A histidine on one strand of the target, a DUF296 domain-containing protein from candidate-phyla bacteria, marked a site of strands, loops and a helix. The binder was a nanobody, and both chains were numbered sequentially rather than by an antibody scheme. All structures and effects below are unverified computational predictions.

Target: MLKARSGNYLVVRFQDGEALPQGLLELGIRAGAILGGVGMLRDLVLAYWNGEEYVRAPVEEPVELISFQGNFGEREGEIVAHVHAAVAKEGGAALGGHLVEATVHNTAEVIILELPGISMERRPEPSGLAGLYPKETG

Starting binder: EVQLVESGGGLVQAGGSLRLSCAASGSTISGKLAGWYRQAPGKQRVVVASILSDDFARYSNSVKGRFTISRDNAKNTVYLQMNSLKPEDTAVYYCWLNDDIDVYYWGQGTQVTVSS

In silico complex, binder last:
């Protein structure tokens, strides 16, 4: 990956064959926002919460990445990246969901805002999901 | 506590075969996405293969047709059969498990070295 930083802004270019969300987790960001991303993905797995579990759905072809948004936080001291993507197939049909896994196809270009004054803790909730509990860090 | 224990790495001549194993404990692999990444010296970690079910496995283009990922839910184990090995397959191979949707566990890695 290629990176450039200005203040709390980070621009990341992920190169062909890099893994997501693995590449995001390797950035070491414990609190932050993914402002957007563009590029292409292959071997994409999306997920949908059906009220009891996440149902994972593969996307078989390479796709255009048209929306890439989320946040960084912590769950029991481990960094997590909560990311949703919208993608487009050849011909323009779009689909989206929770990003589980993807391989970067050609490029993925992402803009991130780090939030060092905010704790982004994830906690289990009665729904079975991990909810975000933001708090000022002093 | 989820743990992944990798085995089966080693030194092999080009054209040879290895079978990697990844035994999971503390979580079941059934219904979850698992796979292998590899990292060559001085390079970034890249996708090798992933599996969700016996009918859903994916491979990077560089290993397709040579490597086979599989799982045994009764043994809670993921496998990577690596055939027709090439020097460019030399890397540390990491097993991973997507245990919860945003939670990934990795093994310690196992070295695979392919001599020409």
């Amino acid at each position: 990956m290629l990176k450039a930083r200005s203040g709390n802004y980070l621009v990341v270019r992920f190169q062909d064959g890099e893994a997501l969300p693995q590449g995001l987790l390797e950035l070491g960001i414990r609190a932050g926002a993914i402002l957007g991303g563009v590029g292409m993905l292959r071997d994409l797995v999306l997920a949908y919460w059906n009220g009891e579990e996440y149902v994972r759905a593969p996307v078989e072809e390479p796709v255009e990445l048209i929306s890439f948004q989320g946040n960084f936080g912590e769950r029991e001291g481990e960094i997590v990246a909560h990311v949703h993507a919208a993608v487009a197939k050849e011909g323009g049909a779009a689909l989206g969901g929770h990003l589980v896994e993807a391989t970067v196809h050609n490029t993925a270009e992402v803009i991130i805002l780090e939030l060092p004054g905010i704790s982004m803790e994830r906690r289990p909730e009665p729904s079975g999901l991990a909810g975000l509990y933001p708090k000022e860090t002093g | 506590e989820v743990q992944l224990v990798e085995s089966g790495g080693g030194l092999v001549q080009a054209g040879g075969s290895l079978r990697l194993s990844c035994a999971a404990s503390g979580s079941t692999i059934s219904g979850k996405l698992a796979g292998w990444y590899r990292q060559a010296p001085g390079k970034q970690r890249v996708v090798v293969a992933s599996i969700l079910s016996d009918d859903f496995a994916r491979y990077s283009n560089s290993v397709k047709g040579r490597f086979t990922i599989s799982r045994d839910n009764a043994k809670n184990t993921v496998y990577l059969q690596m055939n027709s090995l090439k020097p460019e397959d030399t890397a540390v191979y990491y097993c991973w498990l997507n245990d919860d949707i945003d939670v990934y566990y990795w093994g310690q890695g196992t070295q695979v070295t392919v001599s020409s």

Each variant was made from, and compared with, the best design so far, called the template. All edits were in the binder.

## Asp100Gly + Tyr104Ile

In CDR3, Asp100 formed a salt bridge with target Arg75, while Tyr104 lay against target Pro21 and hydrogen-bonded to the target's Val100 backbone. For predicted binding, the pair of edits was strongly detrimental. The variant could not be placed reliably, perhaps because neither new residue could supply the original polar bond.

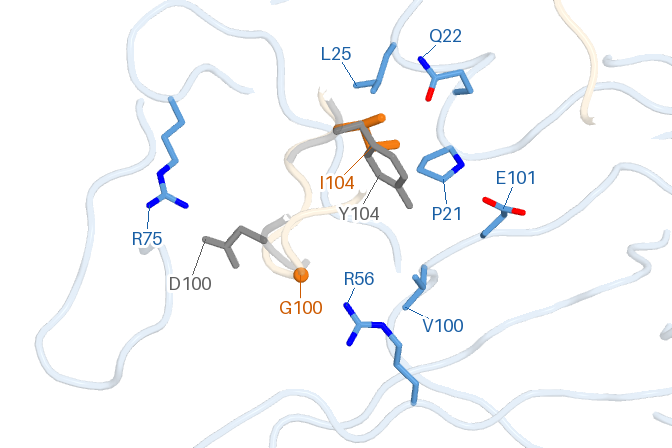
Asp100Gly + Tyr104Ile near target Pro21, Arg75 and Val100, with old side chains gray, new ones orange and target residues blue. Only one of the repeated predictions is pictured each time, with dashes for its possible hydrogen bonds; the text follows the consensus of the predictions, so the two can differ.

## Leu52Phe + Ile101Leu

Leu52 in CDR2 touched target Arg56, and Ile101 in CDR3 met target Ala47, Tyr54, His98 and Val100. Applied to the template, these edits disfavored modelled binding. No dependable arrangement emerged. Both residues stayed hydrophobic, suggesting that shape mattered at one or both positions.

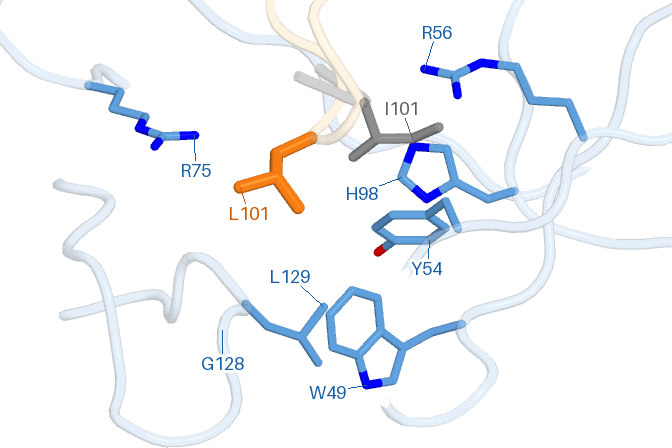
Ile101Leu, overlaid on the earlier design's pose, near target Tyr54 and His98.

## Phe56Thr

Phe56 in CDR2 rested against target Pro58. With threonine there, the binder's predicted hold was much tighter, and this variant became the template. Thr56 made no lasting contact. Elsewhere, binder Gln44, Val47 and Tyr104 gained contacts with target Gln15, Thr103 and Gln22, respectively, while others lapsed, including binder Ser50's hydrogen bond to target Glu101. Removing the ring may have let the binder settle differently.

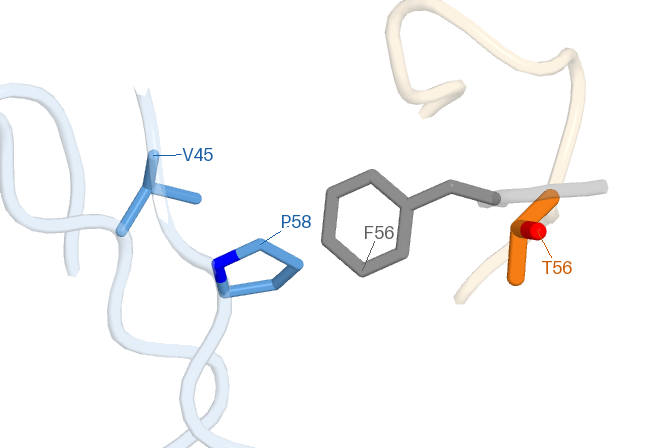
Phe56Thr beside target Val45 and Pro58.

## Ser53Pro + Val103Ile

Ser53 in CDR2 had no stable partner, and Val103 in CDR3 touched target Arg75. The model indicated that these edits would improve binding, and both were carried forward. Pro53 grazed target Arg56, while Ile103 reached target Val80 as well as Arg75. Added hydrophobic contact or a stiffer CDR2 could have been responsible.

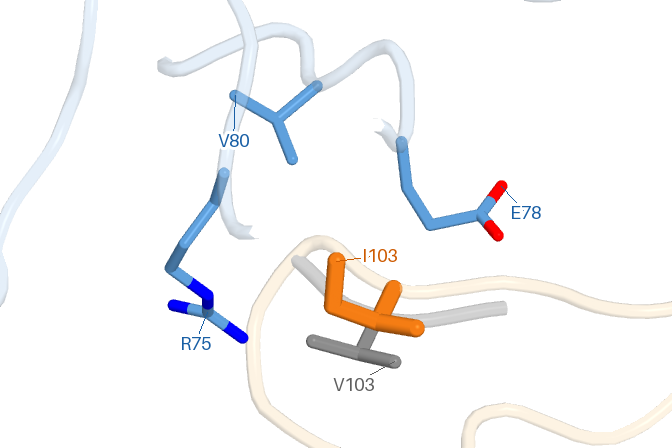
Val103Ile near target Arg75, Glu78 and Val80.

## Ile103Tyr

Ile103 lay against target Arg75 and Val80. Next to the template, the tyrosine variant was predicted to bind worse. Tyr103 kept both contacts and added a hydrogen bond to Arg75, but binder Tyr37 lost target Ala19 and Gln22. The ring may have been too bulky, despite its extra bond.

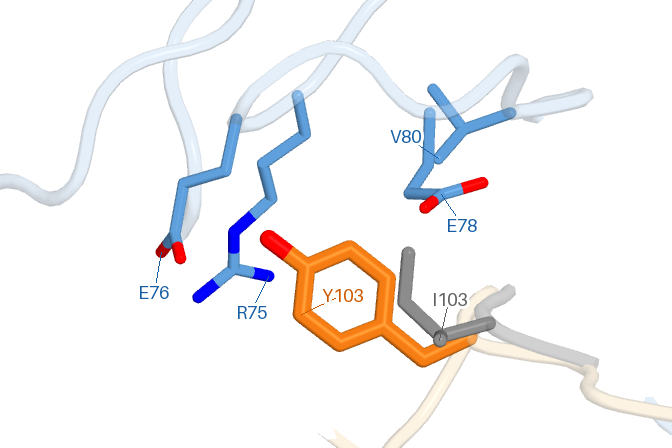
Ile103Tyr near target Arg75 and Val80.

## Asp102Gly

Asp102 in CDR3 touched target Val80 and hydrogen-bonded to target His98. Glycine produced a large loss in predicted affinity. The binder's position became uncertain, probably because the edit removed the histidine's partner and loosened the loop.

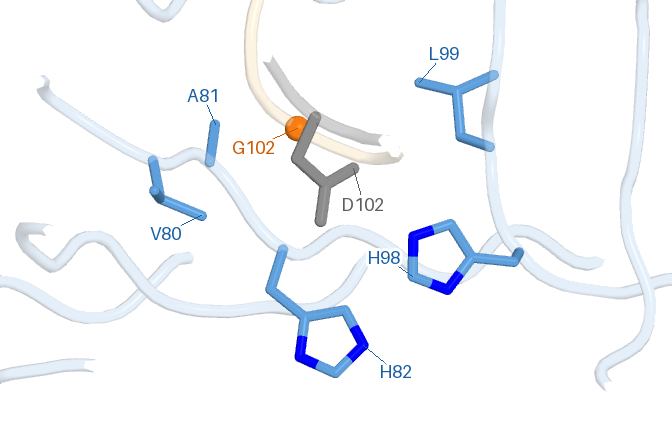
Asp102Gly near target Val80, His82 and His98.

## Ile101Val + Tyr104Phe

Ile101 contacted target Tyr54 and His98, and its backbone bonded to target Arg75. Tyr104 covered target Pro21, Gln22 and Leu25 and bonded to the target's Val100 backbone. For computed binding, these edits were detrimental. The packing partners remained and binder Arg58 gained a salt bridge with target Asp43, but both hydrogen bonds disappeared. The missing hydroxyl or the smaller residue at 101 could have explained the decline.

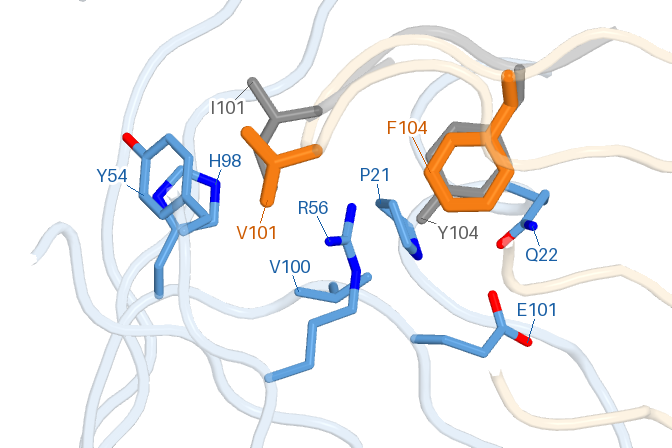
Ile101Val + Tyr104Phe near target Pro21, Tyr54, His98 and Val100.

## Leu52Pro + Tyr59Gly

In CDR2, Leu52 now rested on target Pro58, and Tyr59 brushed target Asp43. Applied together, the edits strongly disfavored predicted binding. Neither new residue held a contact, and binder Arg58 lost its bond to the target's Val59 backbone. Proline and glycine may each have disturbed the CDR2 backbone.

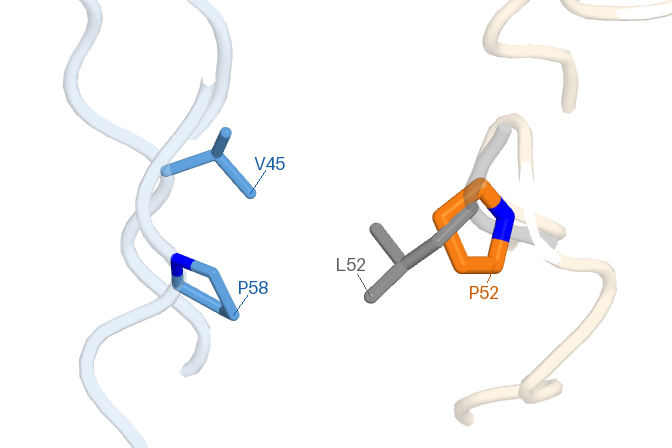
Leu52Pro near target Val45 and Pro58.

## Leu33Arg

Leu33 in CDR1 touched target Glu101. With arginine, the modelled hold was much looser. Arg33 formed a salt bridge with that glutamate and reached target Val100, yet binder Leu52 lost target Pro58. Accommodating a long, charged side chain probably cost more than the bridge returned.

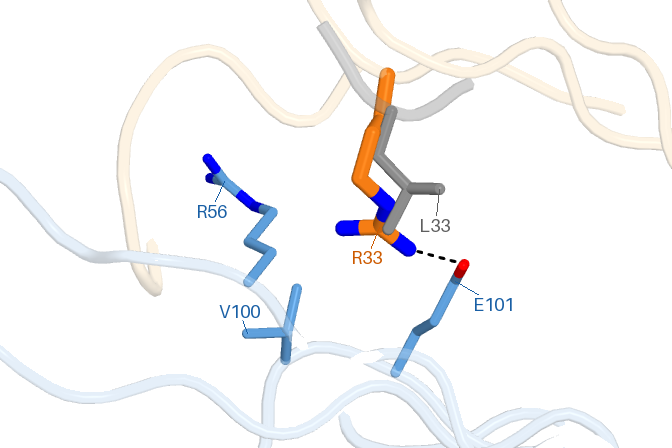
Leu33Arg near target Arg56, Val100 and Glu101.

## Arg58His

Arg58 in CDR2 hydrogen-bonded to the backbone of target Asp43, Leu44 and Val59 and formed a salt bridge with target Glu60. The prediction was that histidine would compromise binding. His58 retained only a contact with Asp43, presumably lacking the reach, charge and multiple hydrogen-bond donors of arginine.

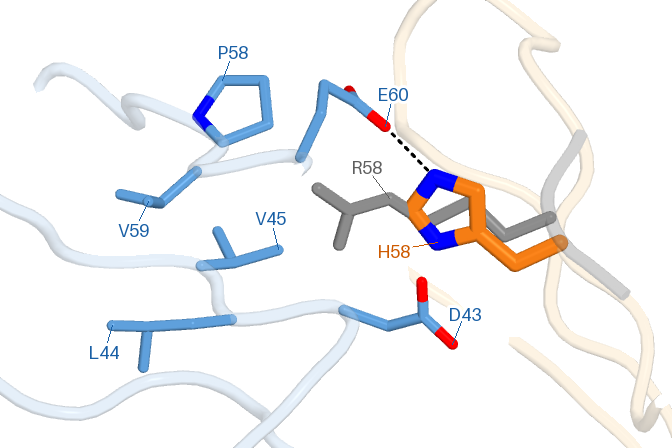
Arg58His near target Asp43, Leu44, Val59 and Glu60.

## Pro53Gln

Pro53 made only glancing contact with target Arg56. The glutamine variant was predicted to bind about as well as the template and was not retained. Gln53 lay more fully against Arg56, while binder Tyr37 lost its Ala19 contact and Gln22 hydrogen bond on the target. Position 53 appeared tolerant, and those Tyr37 interactions seemed dispensable.

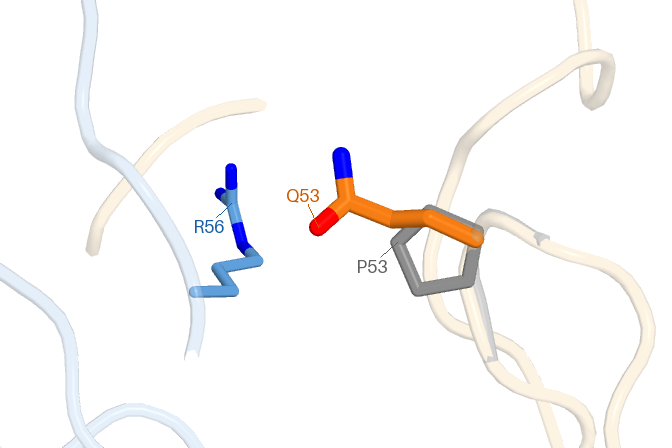
Pro53Gln beside target Arg56.

## Arg58Asp + Asn98Lys

Arg58 held the target's backbone and Glu60, while Asn98 in CDR3 hydrogen-bonded to target Arg56. The edits gave a large loss in computed affinity. No reliable complex was obtained. Each edit introduced a charge matching that of a former partner, so repulsion may have contributed.

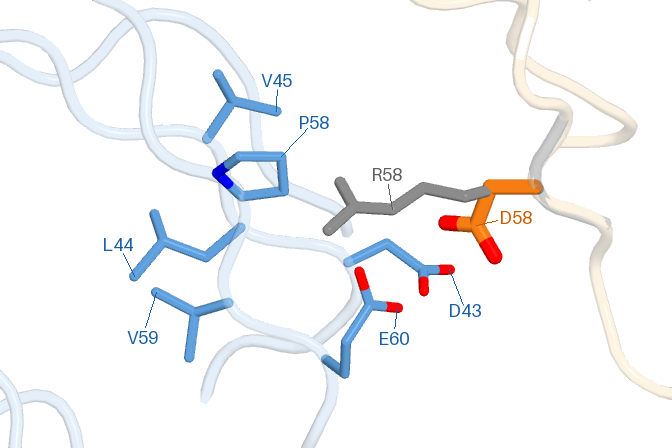
Arg58Asp, overlaid on the earlier design's pose, near target Asp43 and Glu60.

## Leu52Pro + Asp102Glu

Leu52 touched target Pro58, and Asp102 met target Val80 and His98. For modelled binding, this combination was strongly detrimental. Pro52 again had no steady partner, and binder Arg58 again lost its bond to target Val59. Glu102 kept Val80 but exchanged the histidine bond for a salt bridge with target Arg122, possibly because it was too long. Neither edit could be singled out.

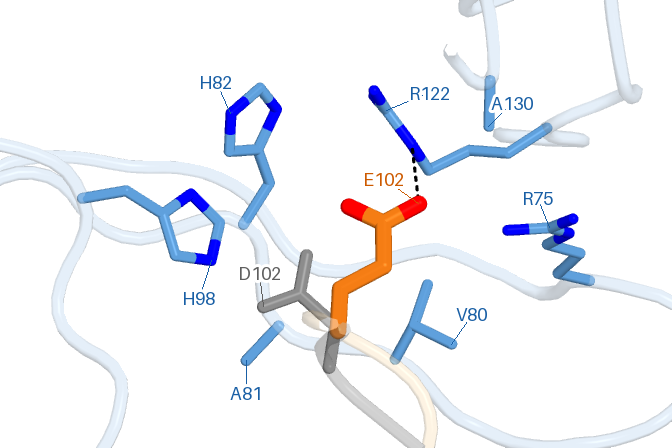
Asp102Glu near target Val80, His98 and Arg122.

## Arg58Asn + Asn98Leu

Arg58 bonded to target Asp43, Leu44, Val59 and Glu60, and Asn98 to target Arg56. In the template, these edits strongly disfavored predicted binding. The variant had no trustworthy placement. Since neither new residue was charged, losing the original bonds may have sufficed without repulsion.

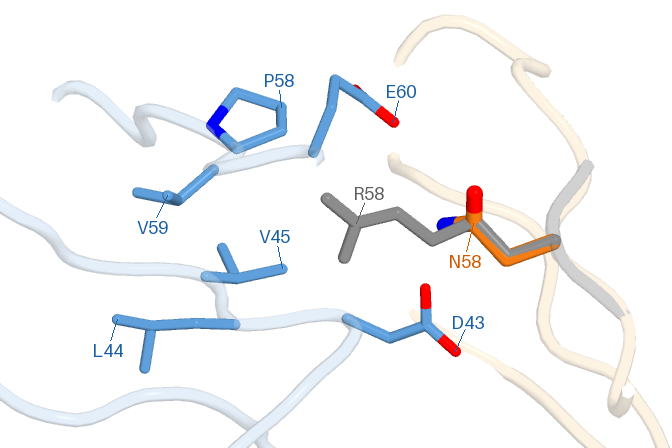
Arg58Asn, overlaid on the earlier design's pose, near target Asp43, Leu44, Val59 and Glu60.

## Asp100Glu + Tyr104Asp

Asp100 paired with target Arg75, while Tyr104 spanned the target's helix and Val100 backbone. After the edits, the expected hold was much looser. The model could not position the binder with confidence. Glu100 preserved the charge, which cast suspicion on replacing the ring at 104 with a carboxylate, although neither edit was tested alone.

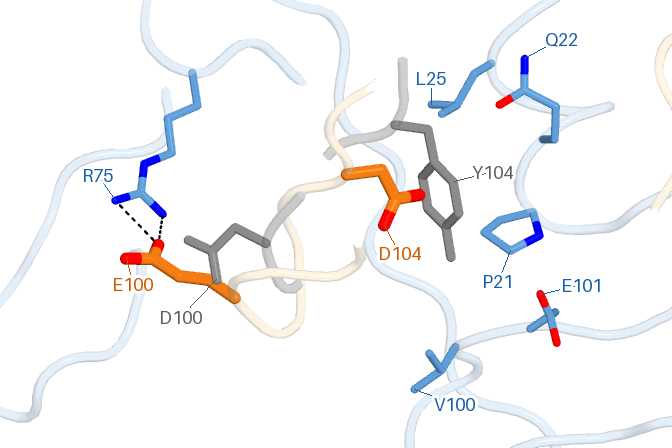
Asp100Glu + Tyr104Asp near target Pro21, Leu25, Arg75 and Val100.

## Leu33Ile + Asp99Glu

Leu33 touched target Glu101, whereas Asp99 in CDR3 had no consistent partner. The model indicated that these edits would improve binding, and the variant became the template. Ile33 met target Val45 instead, and Glu99 remained unengaged. Several CDR3 contacts lapsed, including binder Asn98's bond to target Arg56. The hydrophobic pairing may have helped, but the contacts did not clearly explain the gain.

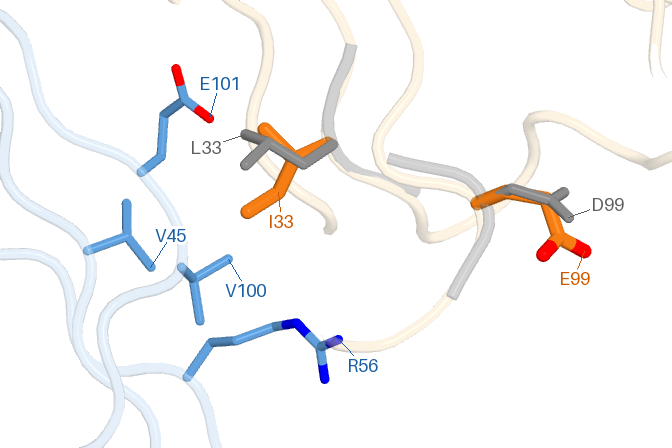
Leu33Ile + Asp99Glu near target Val45, Arg56 and Glu101.

## Trp96Phe + Ile101Thr

In CDR3, Trp96 lay against target Glu101, and Ile101 against target Tyr54 and His98. Next to the template, this variant was predicted to bind far worse. Both new residues kept those partners and a few contacts appeared elsewhere, leaving the decline unexplained. A smaller ring or a polar residue at 101 may have fitted less well.

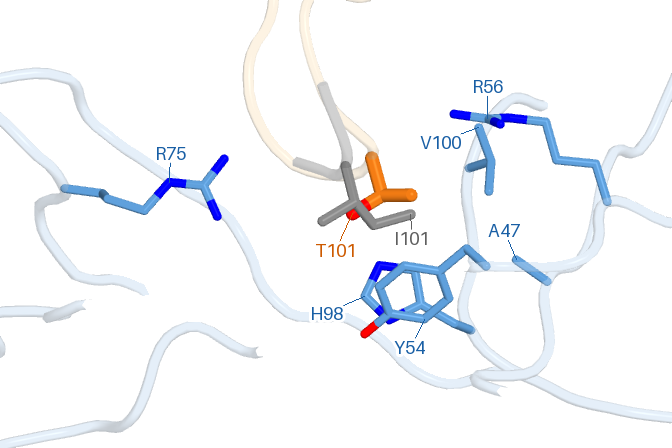
Ile101Thr near target Ala47, Tyr54 and His98.

## What the predictions favored

The best design carried Leu33Ile + Ser53Pro + Phe56Thr + Asp99Glu + Val103Ile. Its interface was modelled confidently, and its predicted binding far exceeded that of the starting binder.

Final binder: EVQLVESGGGLVQAGGSLRLSCAASGSTISGKIAGWYRQAPGKQRVVVASILPDDTARYSNSVKGRFTISRDNAKNTVYLQMNSLKPEDTAVYYCWLNEDIDIYYWGQGTQVTVSS

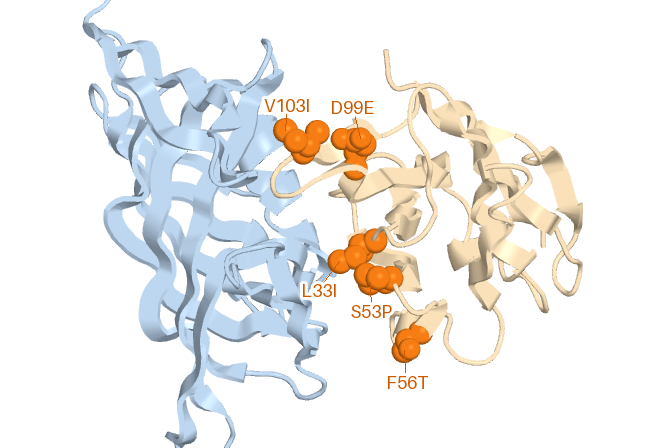
The final complex, with the target pale blue, the binder pale orange and side chains differing from the start as orange spheres.

The predictions favored arginine at binder position 58, bonding to the backbone of target Asp43, Leu44 and Val59 and pairing with Glu60. They also favored a short acid at 102 for target His98. Evidence from paired edits supported tyrosine at 104 for the target's helix and Val100 backbone, isoleucine at 101 for target Tyr54 and His98, leucine at 52 for target Pro58, and tryptophan at 96 for target Glu101. Binder framework residues 44 to 47 and Trp106 extended the interface but were never varied.

Around these positions, modest side chains fared best: aliphatic residues at 33 and 103, and threonine at 56. The predictions argued against rings at 56 and 103, arginine at 33 and glycine at 102, and, less directly, proline at 52. A new salt bridge or hydrogen bond was not enough to raise predicted affinity when the surrounding fit appeared to suffer.